# Nanobody mutations against a Pontibacter DUF4296 protein

The target was a DUF4296 domain-containing protein from Pontibacter: MIPQPKMVRILADIHTVEALIEQHVSYPDTALMVFNKEQADILEKHGVKQEEFKATYDYYLNHIAEMDKLYEIVVDTLSVRESKEQAAQGIQPQEQDPAPAGPVPPTVN

The starting nanobody, numbered sequentially along its chain, was: EVQLVESGGGVVQPGRSLRLSCAASGFTIRYNYMSWVRQAPGKGLEWIGDISFLGSTSYNPSLKSLVTISRDDSTNTLYLQMNSLRAEDTAIYYCAKSEFFDRRVPDLWGKGTLVTVSS

Structure prediction before any mutation:
């Protein structure tokens, strides 16, 4: 099982890459090939084997309440990254509900 | 019991629109890759498109202007909207679930729903 903090970072990276591919790659077979490669590269970057990630993801699929909580943290992580970027530019971000980058998490509030 | 059940098929006149539904039970569609595939009489399977677990859609380029895939996470239901139907759209329409990492390799299929486009 991948620890939750690392799982959050991996998923945030995957969603960022998915959004970038959607913006820049219009042909779906090419987009799929690029996404599969980028996903594997993300796992390698975090030192995680594909089978370990799959086993952890399957655990969350069978424990949906925990999956929902995981994705709340993923969304929060992306929002924090965006707020820090605005602060570094000298903008005073309000801790308001900024739009997440890329695809919106499936959590419904 | 893990299953997918398609509905909304039937006989429809050319030029009309039709929305197909796919009710999922035994798993949550929100965190899975879901797809629509069709098979015309005497033909092979034709991938229509899919929707990712975060809602991004991808479509067969030949069908992209005619179809829309969506889902309702609260009812655990996948939809296929088809517009400007033609006789060549007559087919059995299947919804499917794919494993993570094998986005276009389904591991669960519905029974299909028949759409007949006839004047």
């Amino acid at each position: 099982m991948i620890p939750q903090p690392k799982m959050v970072r991996i998923l945030a990276d995957i969603h960022t890459v998915e959004a970038l591919i959607e913006q820049h790659v219009s042909y779906p077979d090419t987009a799929l090939m690029v996404f599969n490669k980028e996903q594997a590269d993300i796992l390698e970057k975090h030192g995680v084997k594909q089978e370990e990630f799959k086993a952890t993801y399957d655990y969350y699929l069978n424990h949906i309440a925990e999956m929902d909580k995981l994705y709340e943290i993923v969304v929060d992580t992306l929002s924090v990254r965006e707020s820090k970027e605005q602060a570094a530019q000298g903008i005073q971000p309000q801790e308001q509900d900024p739009a997440p980058a890329g695809p919106v998490p499936p959590t419904v509030n | 019991e893990v299953q997918l059940v398609e509905s909304g098929g039937g006989v429809v006149q050319p030029g009309r629109s039709l929305r197909l539904s796919c009710a999922a039970s035994g798993f949550t569609i929100r965190y899975n890759y879901m797809s629509w595939v069709r098979q015309a009489p005497g033909k092979g399977l034709e991938w229509i498109g899919d929707i990712s677990f975060l809602g991004s859609t991808s479509y067969n380029p030949s069908l992209k202007s005619l179809v829309t895939i969506s889902r309702d996470d609260s009812t655990n239901t996948l939809y296929l909207q088809m517009n400007s139907l033609r006789a060549e759209d007559t087919a059995i329409y299947y919804c499917a679930k794919s494993e993570f990492f094998d986005r276009r390799v389904p591991d669960l299929w519905g029974k299909g729903t028949l759409v007949t486009v006839s004047s």

All the structures and binding outcomes described here were predicted by computer, and none was measured in a laboratory.

## Y to L at position 33

The first mutant changed Y to L at position 33, in the binder's CDR1 loop, where the tyrosine only grazed target E18 and F35. It was expected to bind about as well as the start, which remained the best design so far.

L33 found no lasting partner, and the nanobody shifted. Binder F100 reached target H15, while binder R104 left target L32. The tyrosine had probably contributed little in this setting.

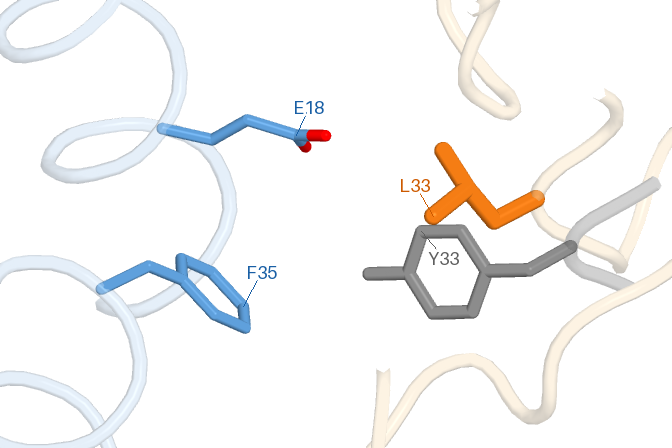
Y to L at position 33 beside target E18 and F35, with the old side chain gray, the new one orange and target residues blue. Each close-up shows one of several predicted models, with close polar atoms joined by dashes; only those that persist from model to model count as bonds in the text.

## R to W at position 30

Also in CDR1, R to W at position 30 replaced an arginine that lightly touched target D68. The mutant was expected to be a weaker binder and was set aside. Its placement on the target was too uncertain for contacts to explain why.

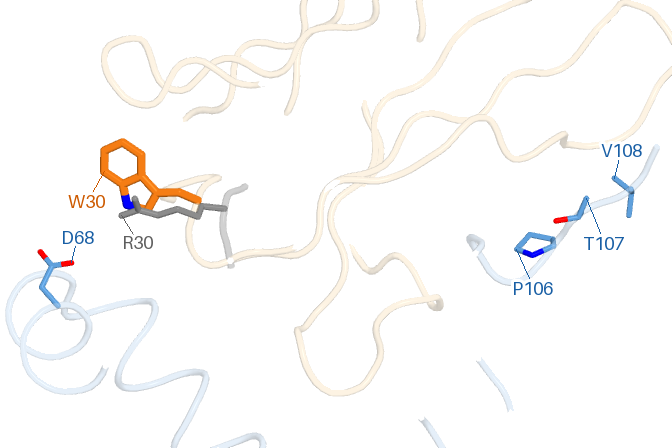
R to W at position 30, with target D68, P106, T107 and V108.

## F to V at position 53

Over in CDR2, the binder's F53 rested against target H15 and Y71. With F to V at position 53, the nanobody was expected to be a much stronger binder, and it became the best design so far.

Valine kept both partners, and binder F100 gained contact with target H15. Perhaps the phenyl ring had been too bulky, and a compact hydrophobic group let the neighboring loop settle more closely.

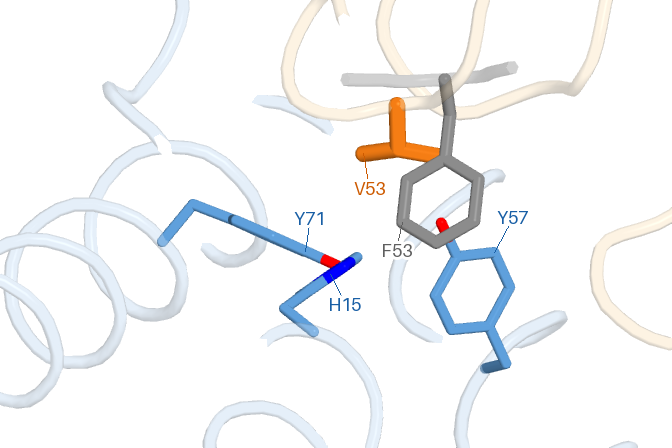
F to V at position 53, with target H15, Y57 and Y71.

## Y to F at position 33

With V53 in place, binder Y33 formed a hydrogen bond to target E18. Y to F at position 33 removed the hydroxyl responsible. Predicted binding hardly moved, so tyrosine stayed.

F33 had no stable contact. Binder F101 gained a backbone hydrogen bond to target Q39 and contact with K54, but stopped packing against Q39, L43 and Q50. The gains and losses may have cancelled.

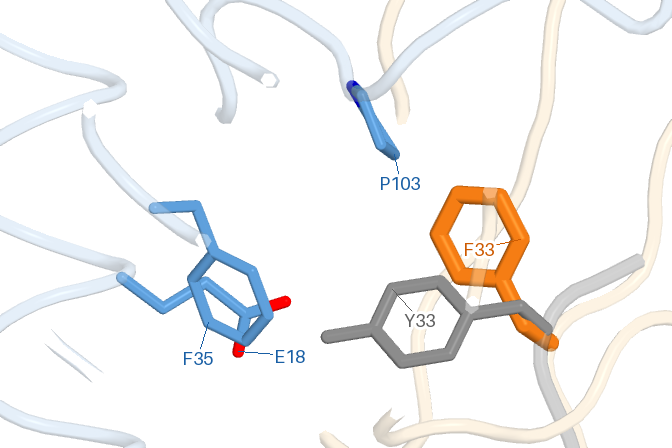
Y to F at position 33, with target E18, F35 and P103.

## S to H at position 56

Next came S to H at position 56, where the CDR2 serine was hydrogen-bonded to target E22. This mutant was expected to be an equivalent binder and was not kept. Histidine leaned against E22 instead, suggesting that packing could stand in for the hydrogen bond.

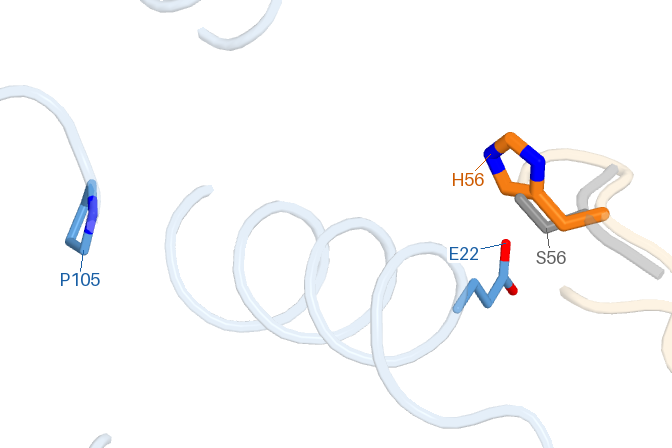
S to H at position 56, with target E22 and P105.

## F to Y at position 100 and R to H at position 104

This CDR3 mutant combined F to Y at position 100 with R to H at position 104. Binder F100 sat among target L11, I14, H15, F53 and Y57. Binder R104 formed a salt bridge with target D29, hydrogen-bonded to the backbone of P28 and touched L32. The result was expected to be a weaker binder, and both mutations were dropped.

In a shifted pose, Y100 retained only target Y57, and H104 only L32. Binder F101 traded target L43 and Q50 for Y57. Lost hydrophobic packing or lost charge pairing could have been responsible, but this mutant could not separate them.

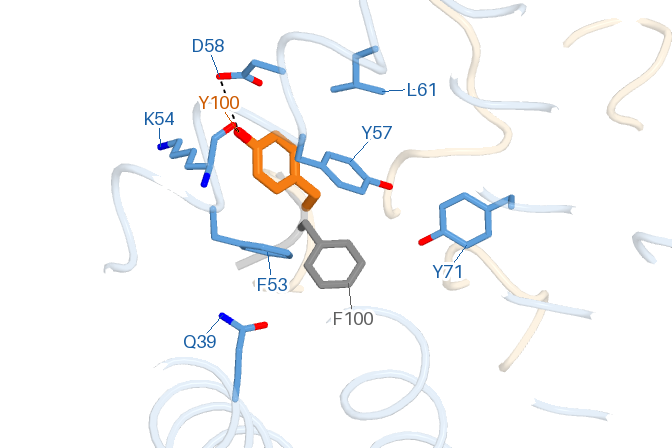
F to Y at position 100, with target residues including Q39, F53, Y57 and Y71.

## F to L at position 101

Next door in CDR3, F to L at position 101 replaced a ring lying against target Q39, L43, Q50 and F53. The mutant was expected to be a stronger binder, so L101 joined V53 in the best design so far.

Leucine held those contacts, reached target K54 and made a backbone hydrogen bond to Q39. Its smaller, flexible side chain probably filled the site while letting the main chain approach.

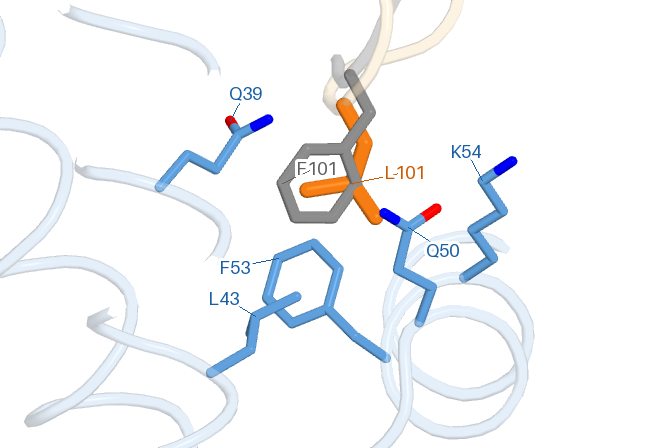
F to L at position 101, with target Q39, L43, Q50, F53 and K54.

## Y to L at position 31

Back in CDR1, binder Y31 lay against target M67 and Y71, with a side-chain hydrogen bond to D68 and a backbone one to Y57. After Y to L at position 31, the nanobody was expected to be a much weaker binder, and tyrosine was retained.

Leucine kept the backbone bond and target M67 and picked up L61, but lost Y71 and D68. A new salt bridge from binder R30 to target D68 did not compensate. The site appeared to reward both tyrosine's long aromatic body and its polar tip.

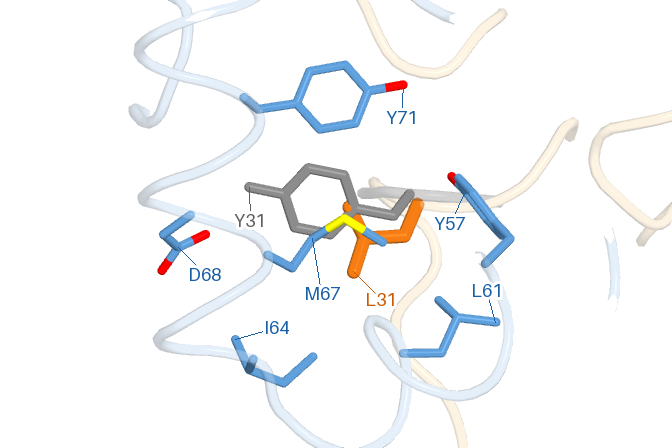
Y to L at position 31, with target Y57, L61, I64, M67, D68 and Y71.

## E to N at position 99 and R to S at position 103

E to N at position 99 and R to S at position 103 removed charges from CDR3. Binder E99 had formed a salt bridge with target K54, and binder R103 had paired with target E18 while lying along L32 and F35. Expected to be a weaker binder, this mutant went no further.

N99 only brushed target K54 and D58, S103 scarcely reached L32, and binder L101 lost target L43. The shorter, neutral side chains probably gave up useful attraction and packing, though neither could be blamed alone.

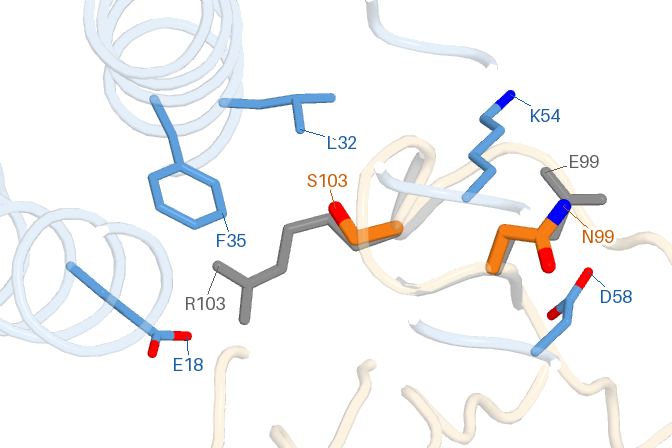
E to N at position 99 and R to S at position 103, with target E18, L32, F35, K54 and D58.

## L to Y at position 54

In CDR2, L to Y at position 54 enlarged a residue touching target H15 and Y71. A weaker binder was predicted, and leucine stayed. Tyrosine kept H15 but exchanged Y71 for target L78, suggesting that the longer ring did not fit where leucine had.

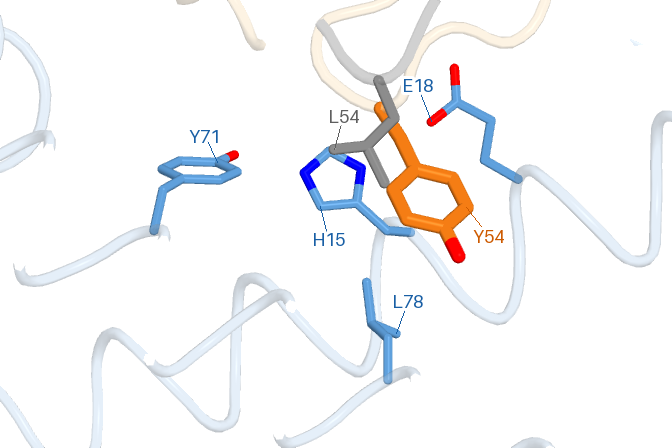
L to Y at position 54, with target H15, E18, Y71 and L78.

## R to Y at position 104

R to Y at position 104 replaced the CDR3 arginine that engaged target P28, D29 and L32. The mutant was expected to be neither a stronger nor a weaker binder, leaving the best design so far unchanged.

Tyrosine gave up the polar bonds but spread across target P28, A31, L32 and F35, while several contacts elsewhere rearranged. Broader packing apparently made up for the salt bridge.

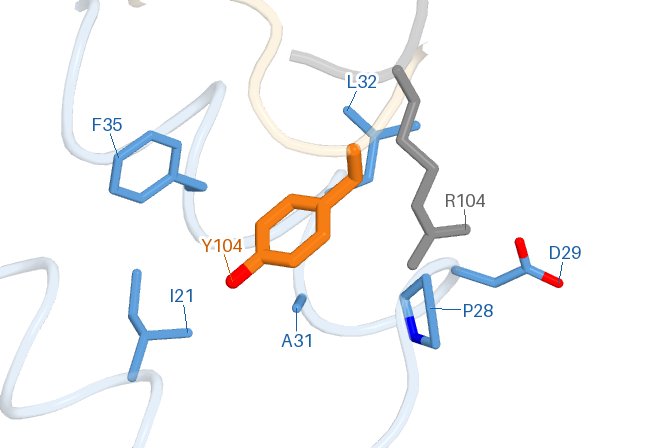
R to Y at position 104, with target I21, P28, D29, A31, L32 and F35.

## R to F at position 103

The neighboring arginine paired with target E18 and rested on L32 and F35. R to F at position 103 was expected to give a weaker binder and was not adopted.

Phenylalanine preserved the hydrophobic contacts but could not form the salt bridge. Binder R104 also lost its hold on target D29 and L32, and binder L101 lost target L43. The cost may therefore have reflected a wider disturbance of CDR3 as well as the missing charge.

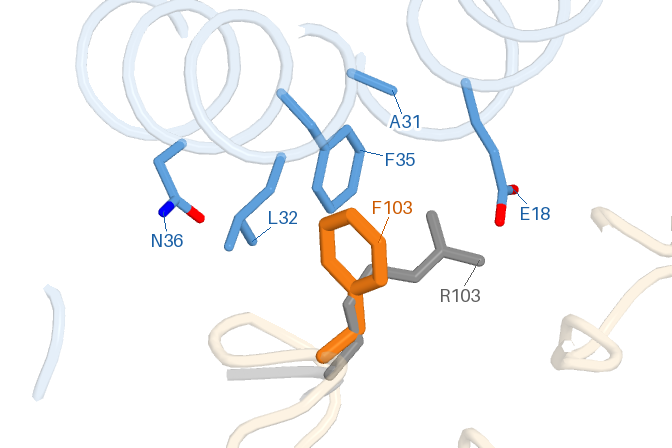
R to F at position 103, with target E18, A31, L32, F35 and N36.

## Y to A at position 59

Y to A at position 59 removed a CDR2 ring that just skimmed target P28. Expected binding was essentially unchanged, and the mutation was not kept. Alanine made similarly faint contact, so the ring probably added little to the interface.

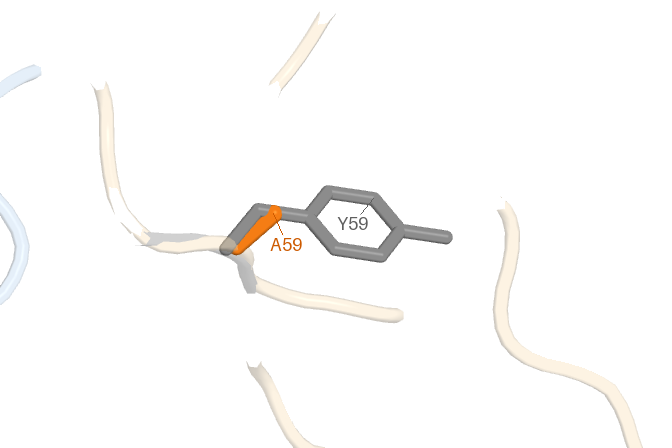
Y to A at position 59, with no target residue near enough to draw.

## L to I at position 101

L to I at position 101 moved the branch point of the CDR3 side chain nestled among target Q39, L43, Q50, F53 and K54. This isomer was expected to be a weaker binder, so leucine remained.

Isoleucine kept the backbone hydrogen bond to Q39 but lost L43 and K54. Since the two residues are equal in size, shape was the likely cause.

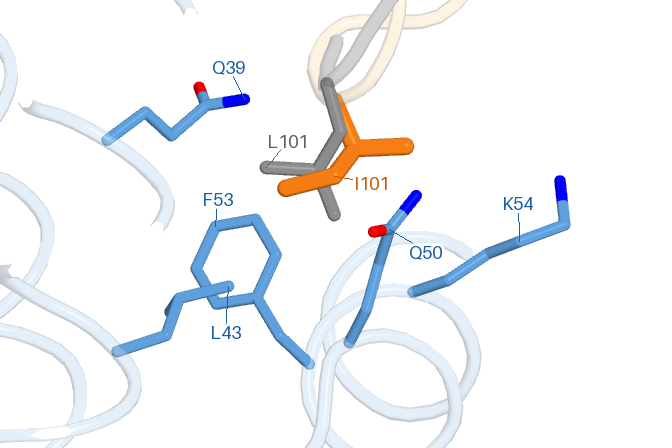
L to I at position 101, with target Q39, L43, Q50, F53 and K54.

## Y to M at position 31 and S to G at position 52

Here Y to M at position 31 in CDR1 accompanied S to G at position 52 in CDR2. The tyrosine engaged target Y57, M67, D68 and Y71, whereas the serine hardly met E18. The pair was expected to make a weaker binder and was left behind.

Methionine kept the backbone bond and the packing against M67 and Y71, but lost the hydrogen bond to D68, which again paired with binder R30. G52 had no persistent contact. This was consistent with a role for the tyrosine hydroxyl, although glycine could also have contributed.

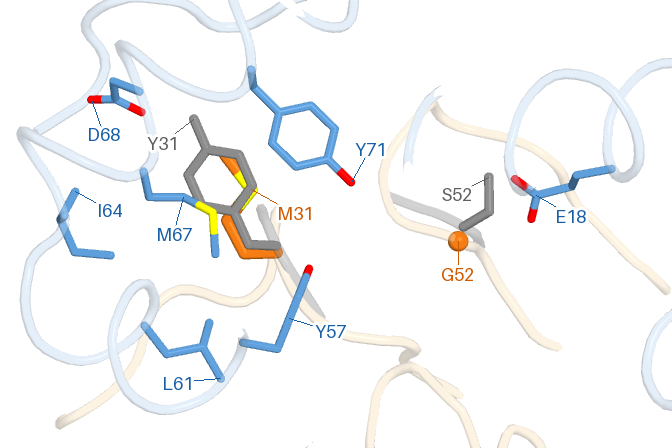
Y to M at position 31 and S to G at position 52, with target residues including E18, Y57, M67, D68 and Y71.

## F to Y at position 100

On its own, F to Y at position 100 added a hydroxyl to the CDR3 ring enclosed by target L11, I14, H15, F53 and Y57. The mutant was expected to be a weaker binder, and phenylalanine stayed.

Tyrosine again held only Y57, and binder L101 lost target L43. This time the hydroxyl was the sole change, suggesting that the largely hydrophobic pocket lacked either room or a polar partner for it.

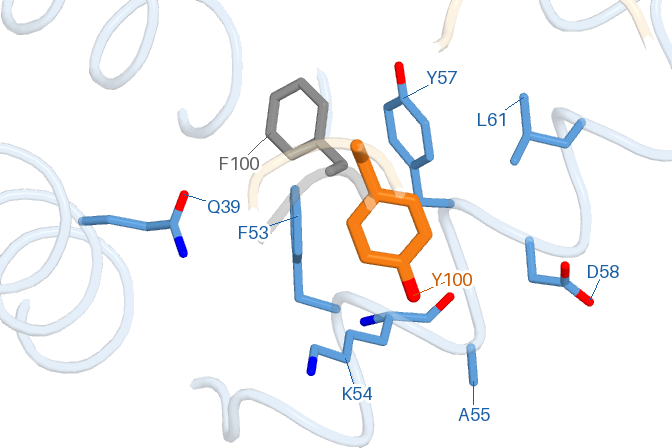
F to Y at position 100, with target residues including Q39, F53, K54 and Y57.

## Y to F at position 59

Y to F at position 59 took the hydroxyl from the CDR2 tyrosine at the edge of target P28. A comparable binder was predicted, and the best design so far stood. Phenylalanine also just grazed P28, as would suit a peripheral position.

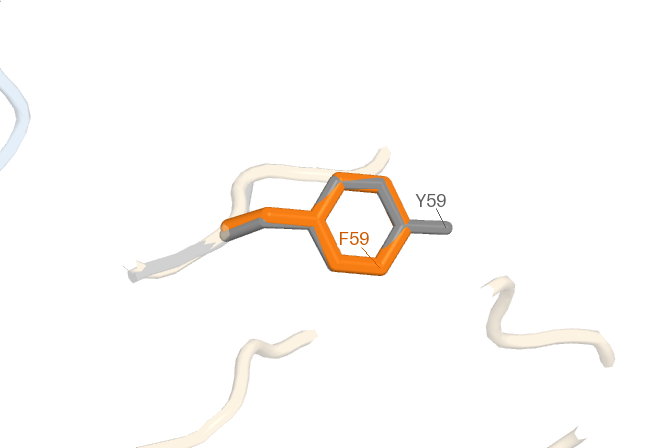
Y to F at position 59, with no target residue close enough to show.

## Y to W at position 33 and E to Q at position 99

Y to W at position 33 in CDR1 came with E to Q at position 99 in CDR3. The tyrosine had hydrogen-bonded to target E18, and the glutamate had paired with target K54. This mutant was expected to be a stronger binder and became the best design so far.

Tryptophan settled against target F35, while Q99 only brushed K54. Binder R103 lost its salt bridge to target E18, so that bridge appeared dispensable here. The larger ring's packing may have outweighed the polar losses, but neither mutation was tried alone, so the credit belonged to the pair.

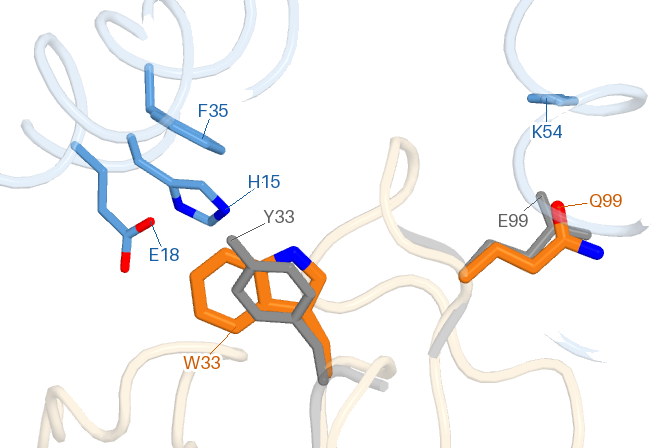
Y to W at position 33 and E to Q at position 99, with target H15, E18, F35 and K54.

## What the predictions favored

The best design overall carried W33, V53, Q99 and L101, and was expected to be a much stronger binder than the start, with a confidently modelled interface.

Its sequence was: EVQLVESGGGVVQPGRSLRLSCAASGFTIRYNWMSWVRQAPGKGLEWIGDISVLGSTSYNPSLKSLVTISRDDSTNTLYLQMNSLRAEDTAIYYCAKSQFLDRRVPDLWGKGTLVTVSS

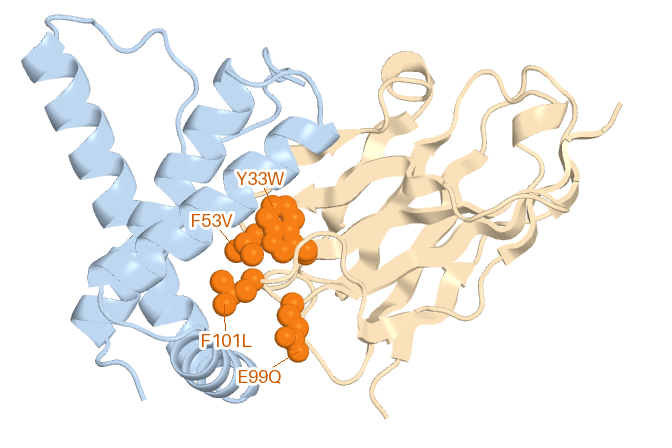
The whole final complex, with the target pale blue, the binder pale orange and side chains that differ from the start as orange spheres.

Against this helical surface, the predictions favored closely fitted hydrophobic side chains. In CDR3, that meant phenylalanine at position 100, in the pocket running from target L11 to Y57, and leucine at 101, between target Q39, L43 and K54. Around target Y71, they favored valine at binder position 53, leucine at 54 and tyrosine at 31, whose hydroxyl reached target D68.

Arginine was preferred at binder position 103, along target L32 and F35, and tryptophan at 33 was favored together with glutamine at 99. Position 104 accepted either arginine's charge pairing or tyrosine's packing, while 56 and 59 tolerated the changes tried.

The choices to avoid in the binder were aromatic bulk at 53, 54 or 101, isoleucine at 101, a hydroxyl on the ring at 100, phenylalanine at 103, tryptophan at 30 and, above all, leucine in place of tyrosine at 31.